# Side-chain changes in a minibinder against a bacterial phosphatase

The target is a dual specificity protein phosphatase family protein from a Chloroflexota bacterium.

Target sequence: MTADWITQRLAVSGYPSSKTDFGQFDAIINVDKYTPYKTDTYTEHLPLLDGPGNPPEEVAIVVRRIDHLTAKGRLLVHCASGVSRSPFVIALYFTWRYGLFWDDALGLVAKRRTRALNIDRGLLEQTEQVLAALANGRR

Starting minibinder sequence: DDDDDRRRRRRRRRLKEMFLRILRIIRRHRINDEAIIRKLFRIASRIDTADDAELDKMFDEMFMIMVEVQRMARR

Co-folded model of the target and the binder:
């Protein structure tokens, strides 16, 4: 697994492995169903479907946890392959927190991820619903 | 061509919007980092004349300034 740093405090990847240098992270958000690794690093397991059907408020919770944890330290956000769910929530974070237009937020993640993004269409179709949930100020 | 000109104008507008957002944060939180402020204004001075490659680099630089300024504001 190779983590790609999007900012000085936020990285994206697919699954970590036993060979991952977890010392580079202060926290991990895992948005996949499985956790095929062990680590002493603080981890929040916030699974999302790689497709339609995630409640928008659950996606919004992940985005708010990204904001909280990146304020405190270096955060890894990962899913299985690092090309759909984790880039999606990071792009949402950039749009919501920093006010980037959506296509600019996606472009920023795509530019810095060393694998081509392949975000599920079902996730993309929920973008506005999640942004609306974030605007309402609930975790 | 005309599509390239529209895309470039959109990119310039987005950079100007980012510049204004960063200035509002700097003012509200009384941030006094001279190096960041100089870099911000140097980038802003080039928005209307930069070519596409420069605009892409300026977007990356402006975003990183925004991240750092927001971190300063949180302290």
């Amino acid at each position: 697994m190779t983590a790609d740093w999007i900012t000085q405090r936020l990285a994206v990847s697919g699954y970590p492995s036993s060979k991952t240098d977890f010392g580079q992270f202060d926290a991990i958000i895992n948005v996949d169903k499985y956790t095929p690794y062990k680590t002493d690093t603080y981890t929040e397991h916030l699974p999302l479907l790689d497709g339609p059907g995630n409640p928008p408020e659950e996606v919004a919770i992940v985005v708010r946890r990204i904001d909280h944890l990146t304020a405190k330290g270096r955060l890894l956000v990962h899913c299985a392959s690092g090309v759909s769910r984790s880039p999606f929530v990071i792009a949402l974070y950039f749009t919501w927190r920093y006010g980037l237009f959506w296509d600019d937020a996606l472009g920023l993640v795509a530019k810095r991820r060393t694998r081509a993004l392949n975000i599920d269409r079902g996730l993309l179709e929920q973008t506005e619903q999640v942004l609306a949930a974030l605007a309402n100020g609930r975790r | 061509d005309d599509d390239d000109d529209r895309r470039r104008r959109r990119r310039r507008r987005r950079l100007k919007e980012m510049f204004l957002r960063i200035l509002r944060i700097i003012r509200r939180h009384r941030i006094n980092d001279e190096a960041i402020i100089r870099k911000l204004f140097r980038i802003a001075s080039r928005i209307d004349t930069a070519d596409d490659a420069e605009l892409d680099k300026m977007f990356d630089e402006m975003f990183m300034i925004m991240v750092e300024v927001q971190r300063m504001a949180r302290r």

All structures and shifts in binding described here were predicted by a computer model, and none was measured.

## Mutant 1: F63A

F63A was expected to reduce affinity greatly relative to the starting design, which served as the reference. Phe63, on the binder's third helix, had nestled among the target's Thr7, Phe94, Tyr98, Leu100 and Leu108. Alanine's methyl group was probably too small to fill this mostly hydrophobic patch, although the mutant could not be placed reliably on the target.

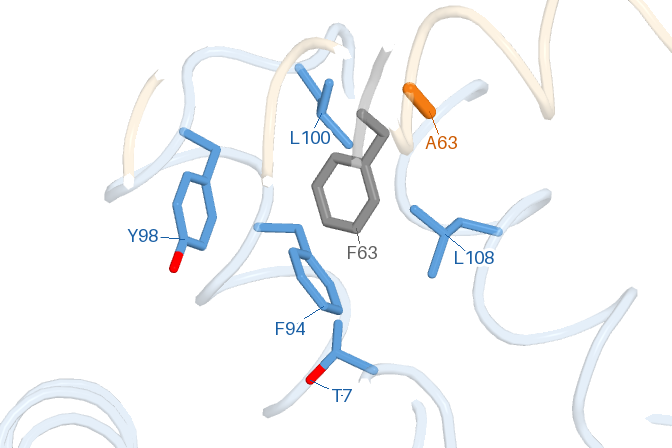
F63A, with the old side chain in gray, the new one in orange, and target residues Thr7, Phe94, Tyr98, Leu100 and Leu108 in blue. Each close-up shows one of several predicted models, with close polar atoms joined by dashes; the text counts only contacts that most of the models share.

## Mutant 2: F63I

A large drop in affinity was also expected from F63I. Isoleucine kept the position hydrophobic but lacked the reach and flat face of the ring that had met target Phe94 and Tyr98. The binding geometry was again uncertain, but the result suggested that size and shape mattered along with hydrophobicity.

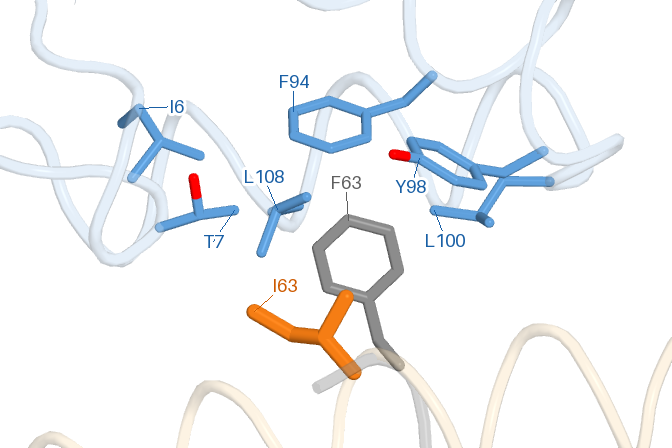
F63I near target Phe94, Tyr98, Leu100 and Leu108.

## Mutant 3: V67I

V67I was expected to reduce affinity. Binder Val67, a turn further along the third helix, had rested against target Tyr98. Isoleucine's extra carbon may have crowded that spot, though no dependable model of the complex emerged to confirm it.

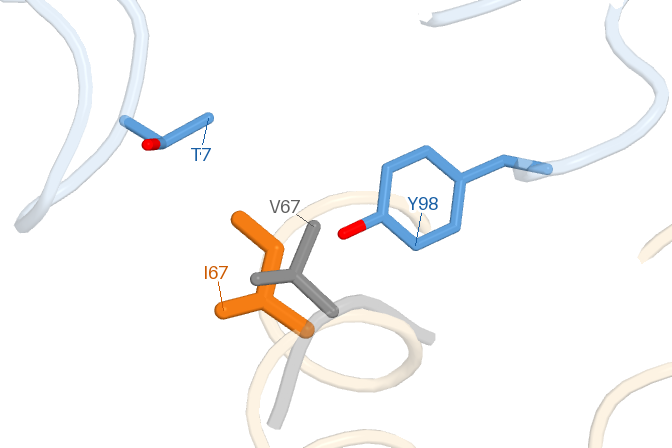
V67I overlaid on the earlier design's pose, beside target Thr7 and Tyr98.

## Mutant 4: R21A

With R21A, affinity was expected to fall. Arg21, on the binder's first helix, had donated a hydrogen bond to the backbone of target Tyr98. An alanine side chain cannot do this, a plausible cause of the decline, though the mutant's placement was doubtful.

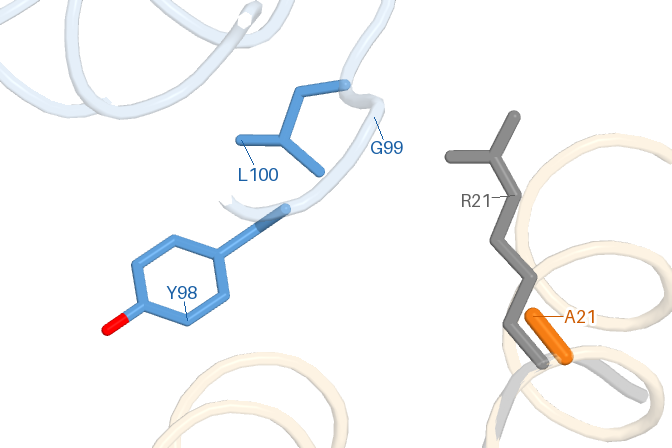
R21A beside target Tyr98, Gly99 and Leu100.

## Mutant 5: R11M

R11M was expected to reduce affinity sharply. Arg11, in the binder's first helix, had made no lasting contact with the target, and the methionine version gave no trustworthy pose. The contacts did not explain this loss.

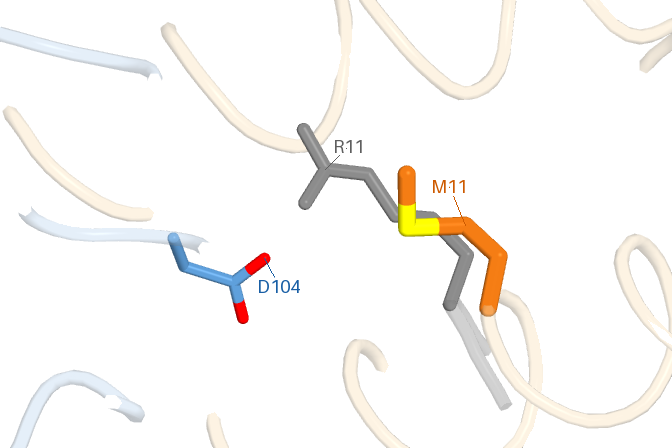
R11M shown with target Asp104.

## Mutant 6: R10Q

The expected effect of R10Q was a steep loss of affinity. Arg10, also on the binder's first helix, had formed a salt bridge with target Asp103. Neutral glutamine would give up that attraction, which may have contributed, but how this mutant sat on the target remained unclear.

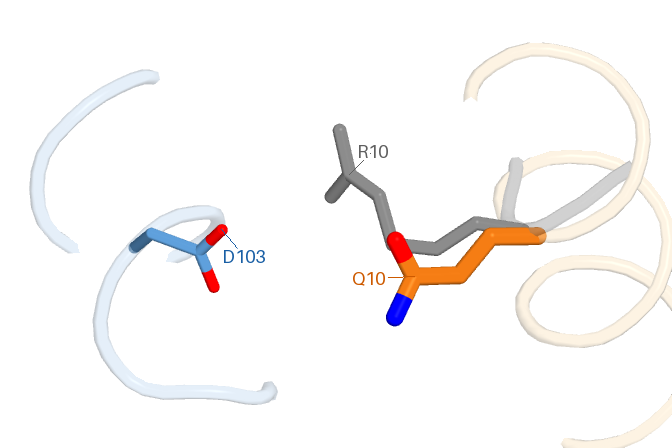
R10Q superimposed on the earlier design's pose, with target Asp103.

## Mutant 7: R21Q

R21Q was expected to lower affinity. Glutamine can donate hydrogen bonds, but it is shorter than arginine and uncharged, so it may have failed to reproduce binder Arg21's bond to the backbone of target Tyr98. As with alanine, the pose was unreliable. Both results hinted that arginine's reach or charge helped the starting design.

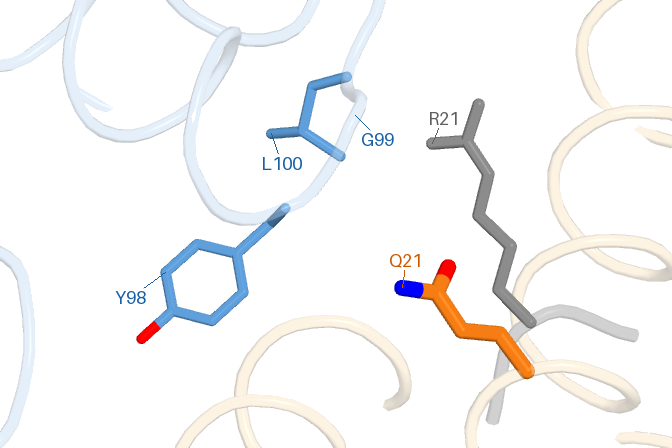
R21Q with target Tyr98, Gly99 and Leu100.

## Mutant 8: M66Y

M66Y was expected to enhance affinity greatly, and it became the reference. Met66, on the binder's third helix, had simply leaned on target Tyr98. Tyrosine kept that contact and added a hydrogen bond to the same residue's backbone, so the gain plausibly came from pairing a broad ring with a polar tip.

Elsewhere, binder Asp56 gained a salt bridge with target Lys111, while binder Phe59 and Phe63 lost touch with target Leu100 and Thr7, respectively.

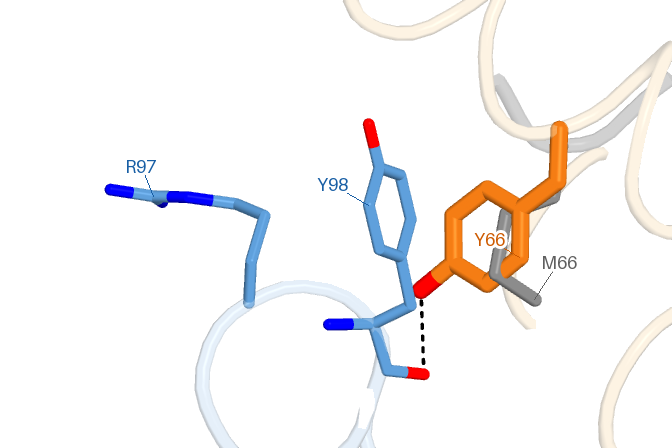
M66Y next to target Arg97 and Tyr98.

## Mutant 9: R71Y

R71Y was expected to bring a large rise in affinity. Arg71, late in the binder's third helix, had lain against target Arg9, putting like charges close together. Tyrosine preserved that contact without the repulsion and also reached target Ala71.

Binder Glu68 now formed a salt bridge with target Arg9, while the one between binder Asp56 and target Lys111 disappeared. Replacing repulsion with attraction around that arginine probably helped. M66Y+R71Y became the reference.

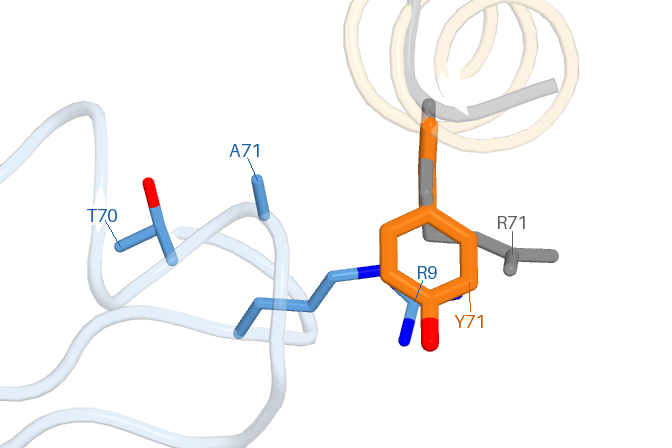
R71Y beside target Arg9, Thr70 and Ala71.

## Mutant 10: F59A

Affinity was expected to drop substantially with F59A. In the reference, Phe59 on the binder's third helix had covered target Asp104 and Leu108, whereas alanine held no steady contact. The salt bridge from binder Glu68 to target Arg9 was lost too.

Binder Arg21 regained its hydrogen bond to the backbone of target Tyr98, absent in the reference, and touched target Gly99. These gains apparently could not make up for the missing ring.

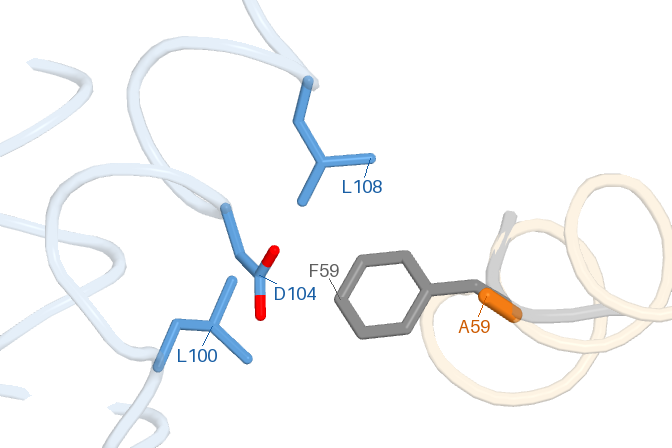
F59A near target Leu100, Asp104 and Leu108.

## Mutant 11: Q70D

Q70D was expected to enhance affinity. Gln70, on the binder's third helix, had only rested against target Tyr98. Aspartate stayed against that tyrosine, hydrogen-bonded to it and formed a salt bridge with target Arg97. A short acidic side chain seemed well suited to these neighboring hydrogen-bond donors, and M66Y+R71Y+Q70D became the reference.

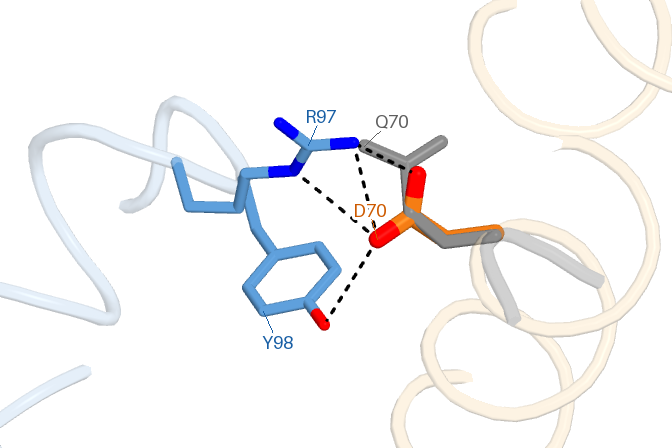
Q70D with target Arg97 and Tyr98.

## Mutant 12: R14K

R14K was expected to leave affinity about the same, so the reference stayed. Arg14, on the binder's first helix, had lain against target Phe101 and formed salt bridges with target Asp103 and Asp104. Lysine kept the ring contact but traded the salt bridges for a hydrogen bond to the backbone of target Gly99.

Binder Arg10 stepped in, pairing with both aspartates and touching target Phe101, which may explain the even result. Further away, binder Met64 lost its contact and backbone hydrogen bond with target Gln8.

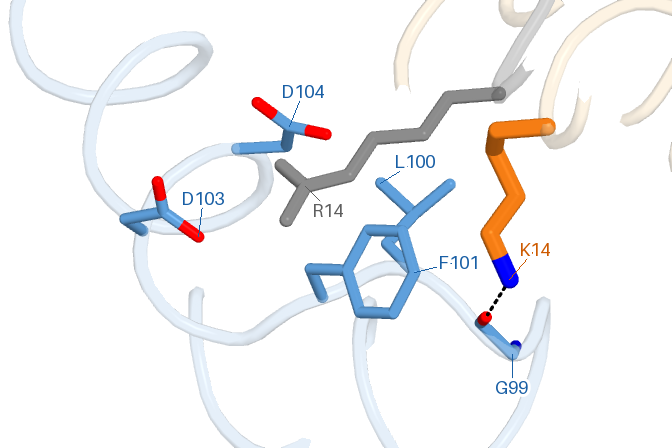
R14K among target Gly99, Phe101, Asp103 and Asp104.

## Mutant 13: M64Y

No appreciable shift in affinity was expected from M64Y, and it was not carried forward. Met64, on the binder's third helix, had touched target Thr7, Gln8 and Arg112, with a backbone hydrogen bond to Gln8. Tyrosine retained that bond and the Arg112 contact, and added hydrogen bonds to Arg112 and the backbone of target Ile6. These may merely have offset the lost packing against Thr7 and Gln8.

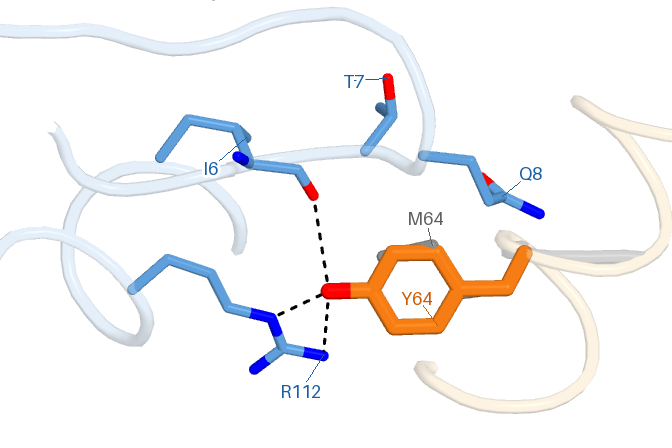
M64Y near target Ile6, Thr7, Gln8 and Arg112.

## Mutant 14: E17K

E17K was expected to make little difference to affinity and was set aside. Glu17, on the binder's first helix, had only grazed target Phe101, and lysine brushed target Gly99 and Phe101 just as lightly. With no charged partner engaged, reversing the charge seemed to matter little.

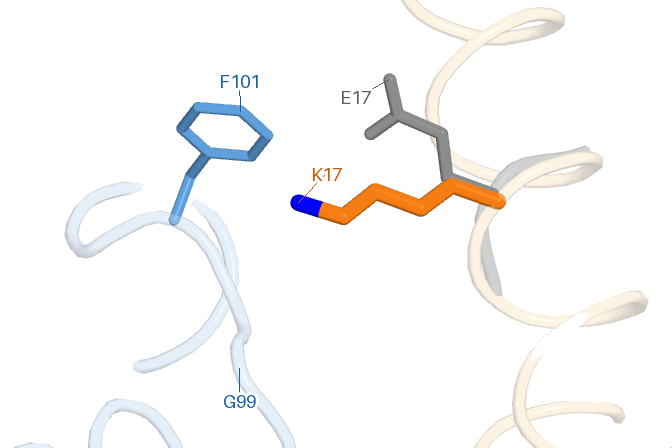
E17K beside target Gly99 and Phe101.

## Mutant 15: E17F

With E17F, expected affinity again stayed essentially level, and the reference was kept. Despite the glutamate's faint contact with target Phe101, the binder's new ring found no stable partner. Position 17 appeared too peripheral for either charge or bulk to count.

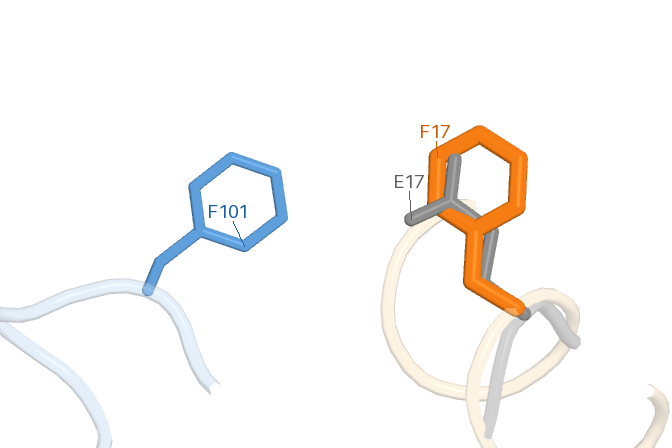
E17F shown with target Phe101.

## Mutant 16: F63Y

F63Y was expected to reduce affinity. The tyrosine hydrogen-bonded to the backbone of target Ile6 and still touched target Leu108, but it gave up binder Phe63's contacts with target Phe94, Tyr98 and Leu100. Binder Met64 also lost its backbone hydrogen bond with target Gln8.

Satisfying the hydroxyl may have drawn the ring away from the hydrophobic patch. Together with the alanine and isoleucine mutants, this pointed to a need for a ring that is both large and nonpolar.

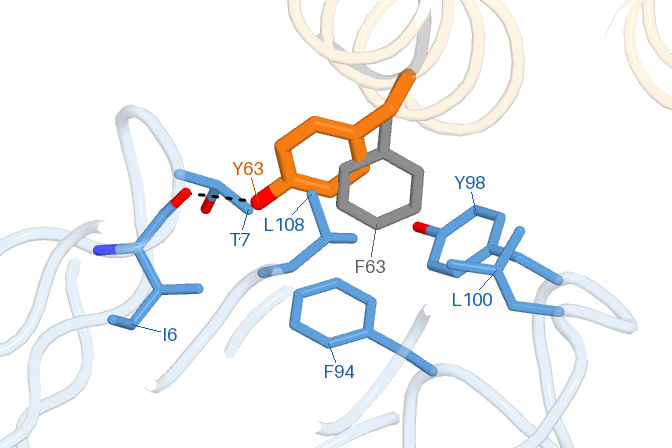
F63Y with target Ile6, Phe94, Tyr98, Leu100 and Leu108.

## Mutant 17: F59H

Affinity was expected to hold roughly steady with F59H, which was not adopted. Histidine lay against target Asp104 and Leu108 just as binder Phe59 had. Set beside the alanine result, this suggested that the partly polar site needed bulk to cover it but could accept a more polar ring.

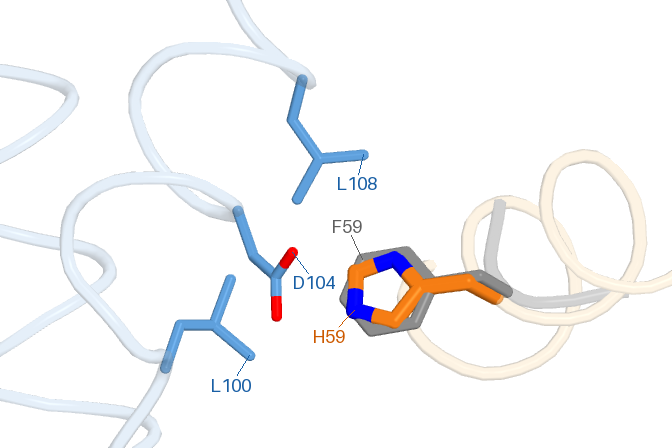
F59H beside target Leu100, Asp104 and Leu108.

## Mutant 18: M64E

M64E was expected to be about neutral for affinity, leaving the reference in place. Glutamate formed a salt bridge with target Arg112 but lost binder Met64's packing against target Thr7, Gln8 and Arg112, along with the backbone hydrogen bond to Gln8. As with tyrosine, a polar gain seemed to balance lost contact.

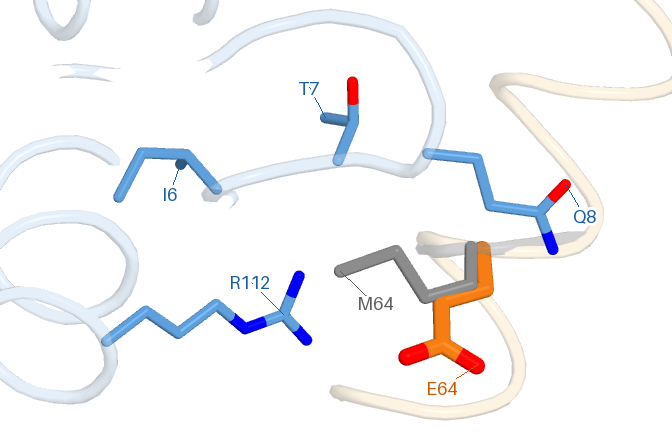
M64E near target Thr7, Gln8 and Arg112.

## The best design

The best design was M66Y+R71Y+Q70D, reached in mutant 11. Its interface was modelled with confidence, and it was expected to have much higher affinity than the starting design.

Final sequence: DDDDDRRRRRRRRRLKEMFLRILRIIRRHRINDEAIIRKLFRIASRIDTADDAELDKMFDEMFMIYVEVDYMARR

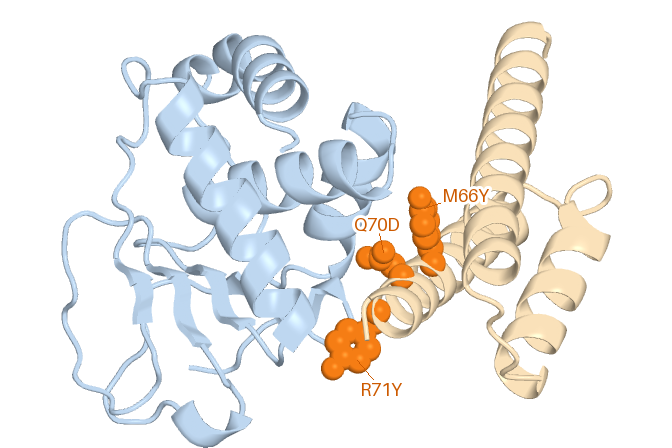
The whole final complex, with the target in pale blue, the binder in pale orange and the side chains that differ from the start as orange spheres.

## What this target wants from a binder

The predictions favored an interface carried mainly by the binder's third helix. Phenylalanine at binder position 63 anchored it against target Phe94, Tyr98, Leu100 and Leu108, and smaller or hydroxyl-bearing replacements fared worse. Position 59 did best with a ring, either phenylalanine or histidine, over target Asp104 and Leu108.

Around target Tyr98, the predictions favored tyrosine at binder position 66, valine over isoleucine at 67, and aspartate at 70, which also engaged target Arg97. Near target Arg9, they preferred tyrosine to arginine at binder position 71, with binder Glu68 supplying an opposite charge. Salt bridges from binder Asp60 to target Lys111 and from binder Arg74 to target Asp67 persisted but were not tested.

On the first helix, the predictions were consistent with keeping positive charge near target Asp103 and Asp104, supplied by binder Arg14 or Arg10. Replacing binder Arg10, Arg11 or Arg21 was unfavorable in the starting design, although none held a steady contact in the final one. Binder positions 17 and 64 tolerated the changes tried without benefiting.

Above all, the predictions argued against stripping the rings from binder positions 59 and 63, placing a positive charge against target Arg9, or giving up central hydrophobic contact for a new hydrogen bond.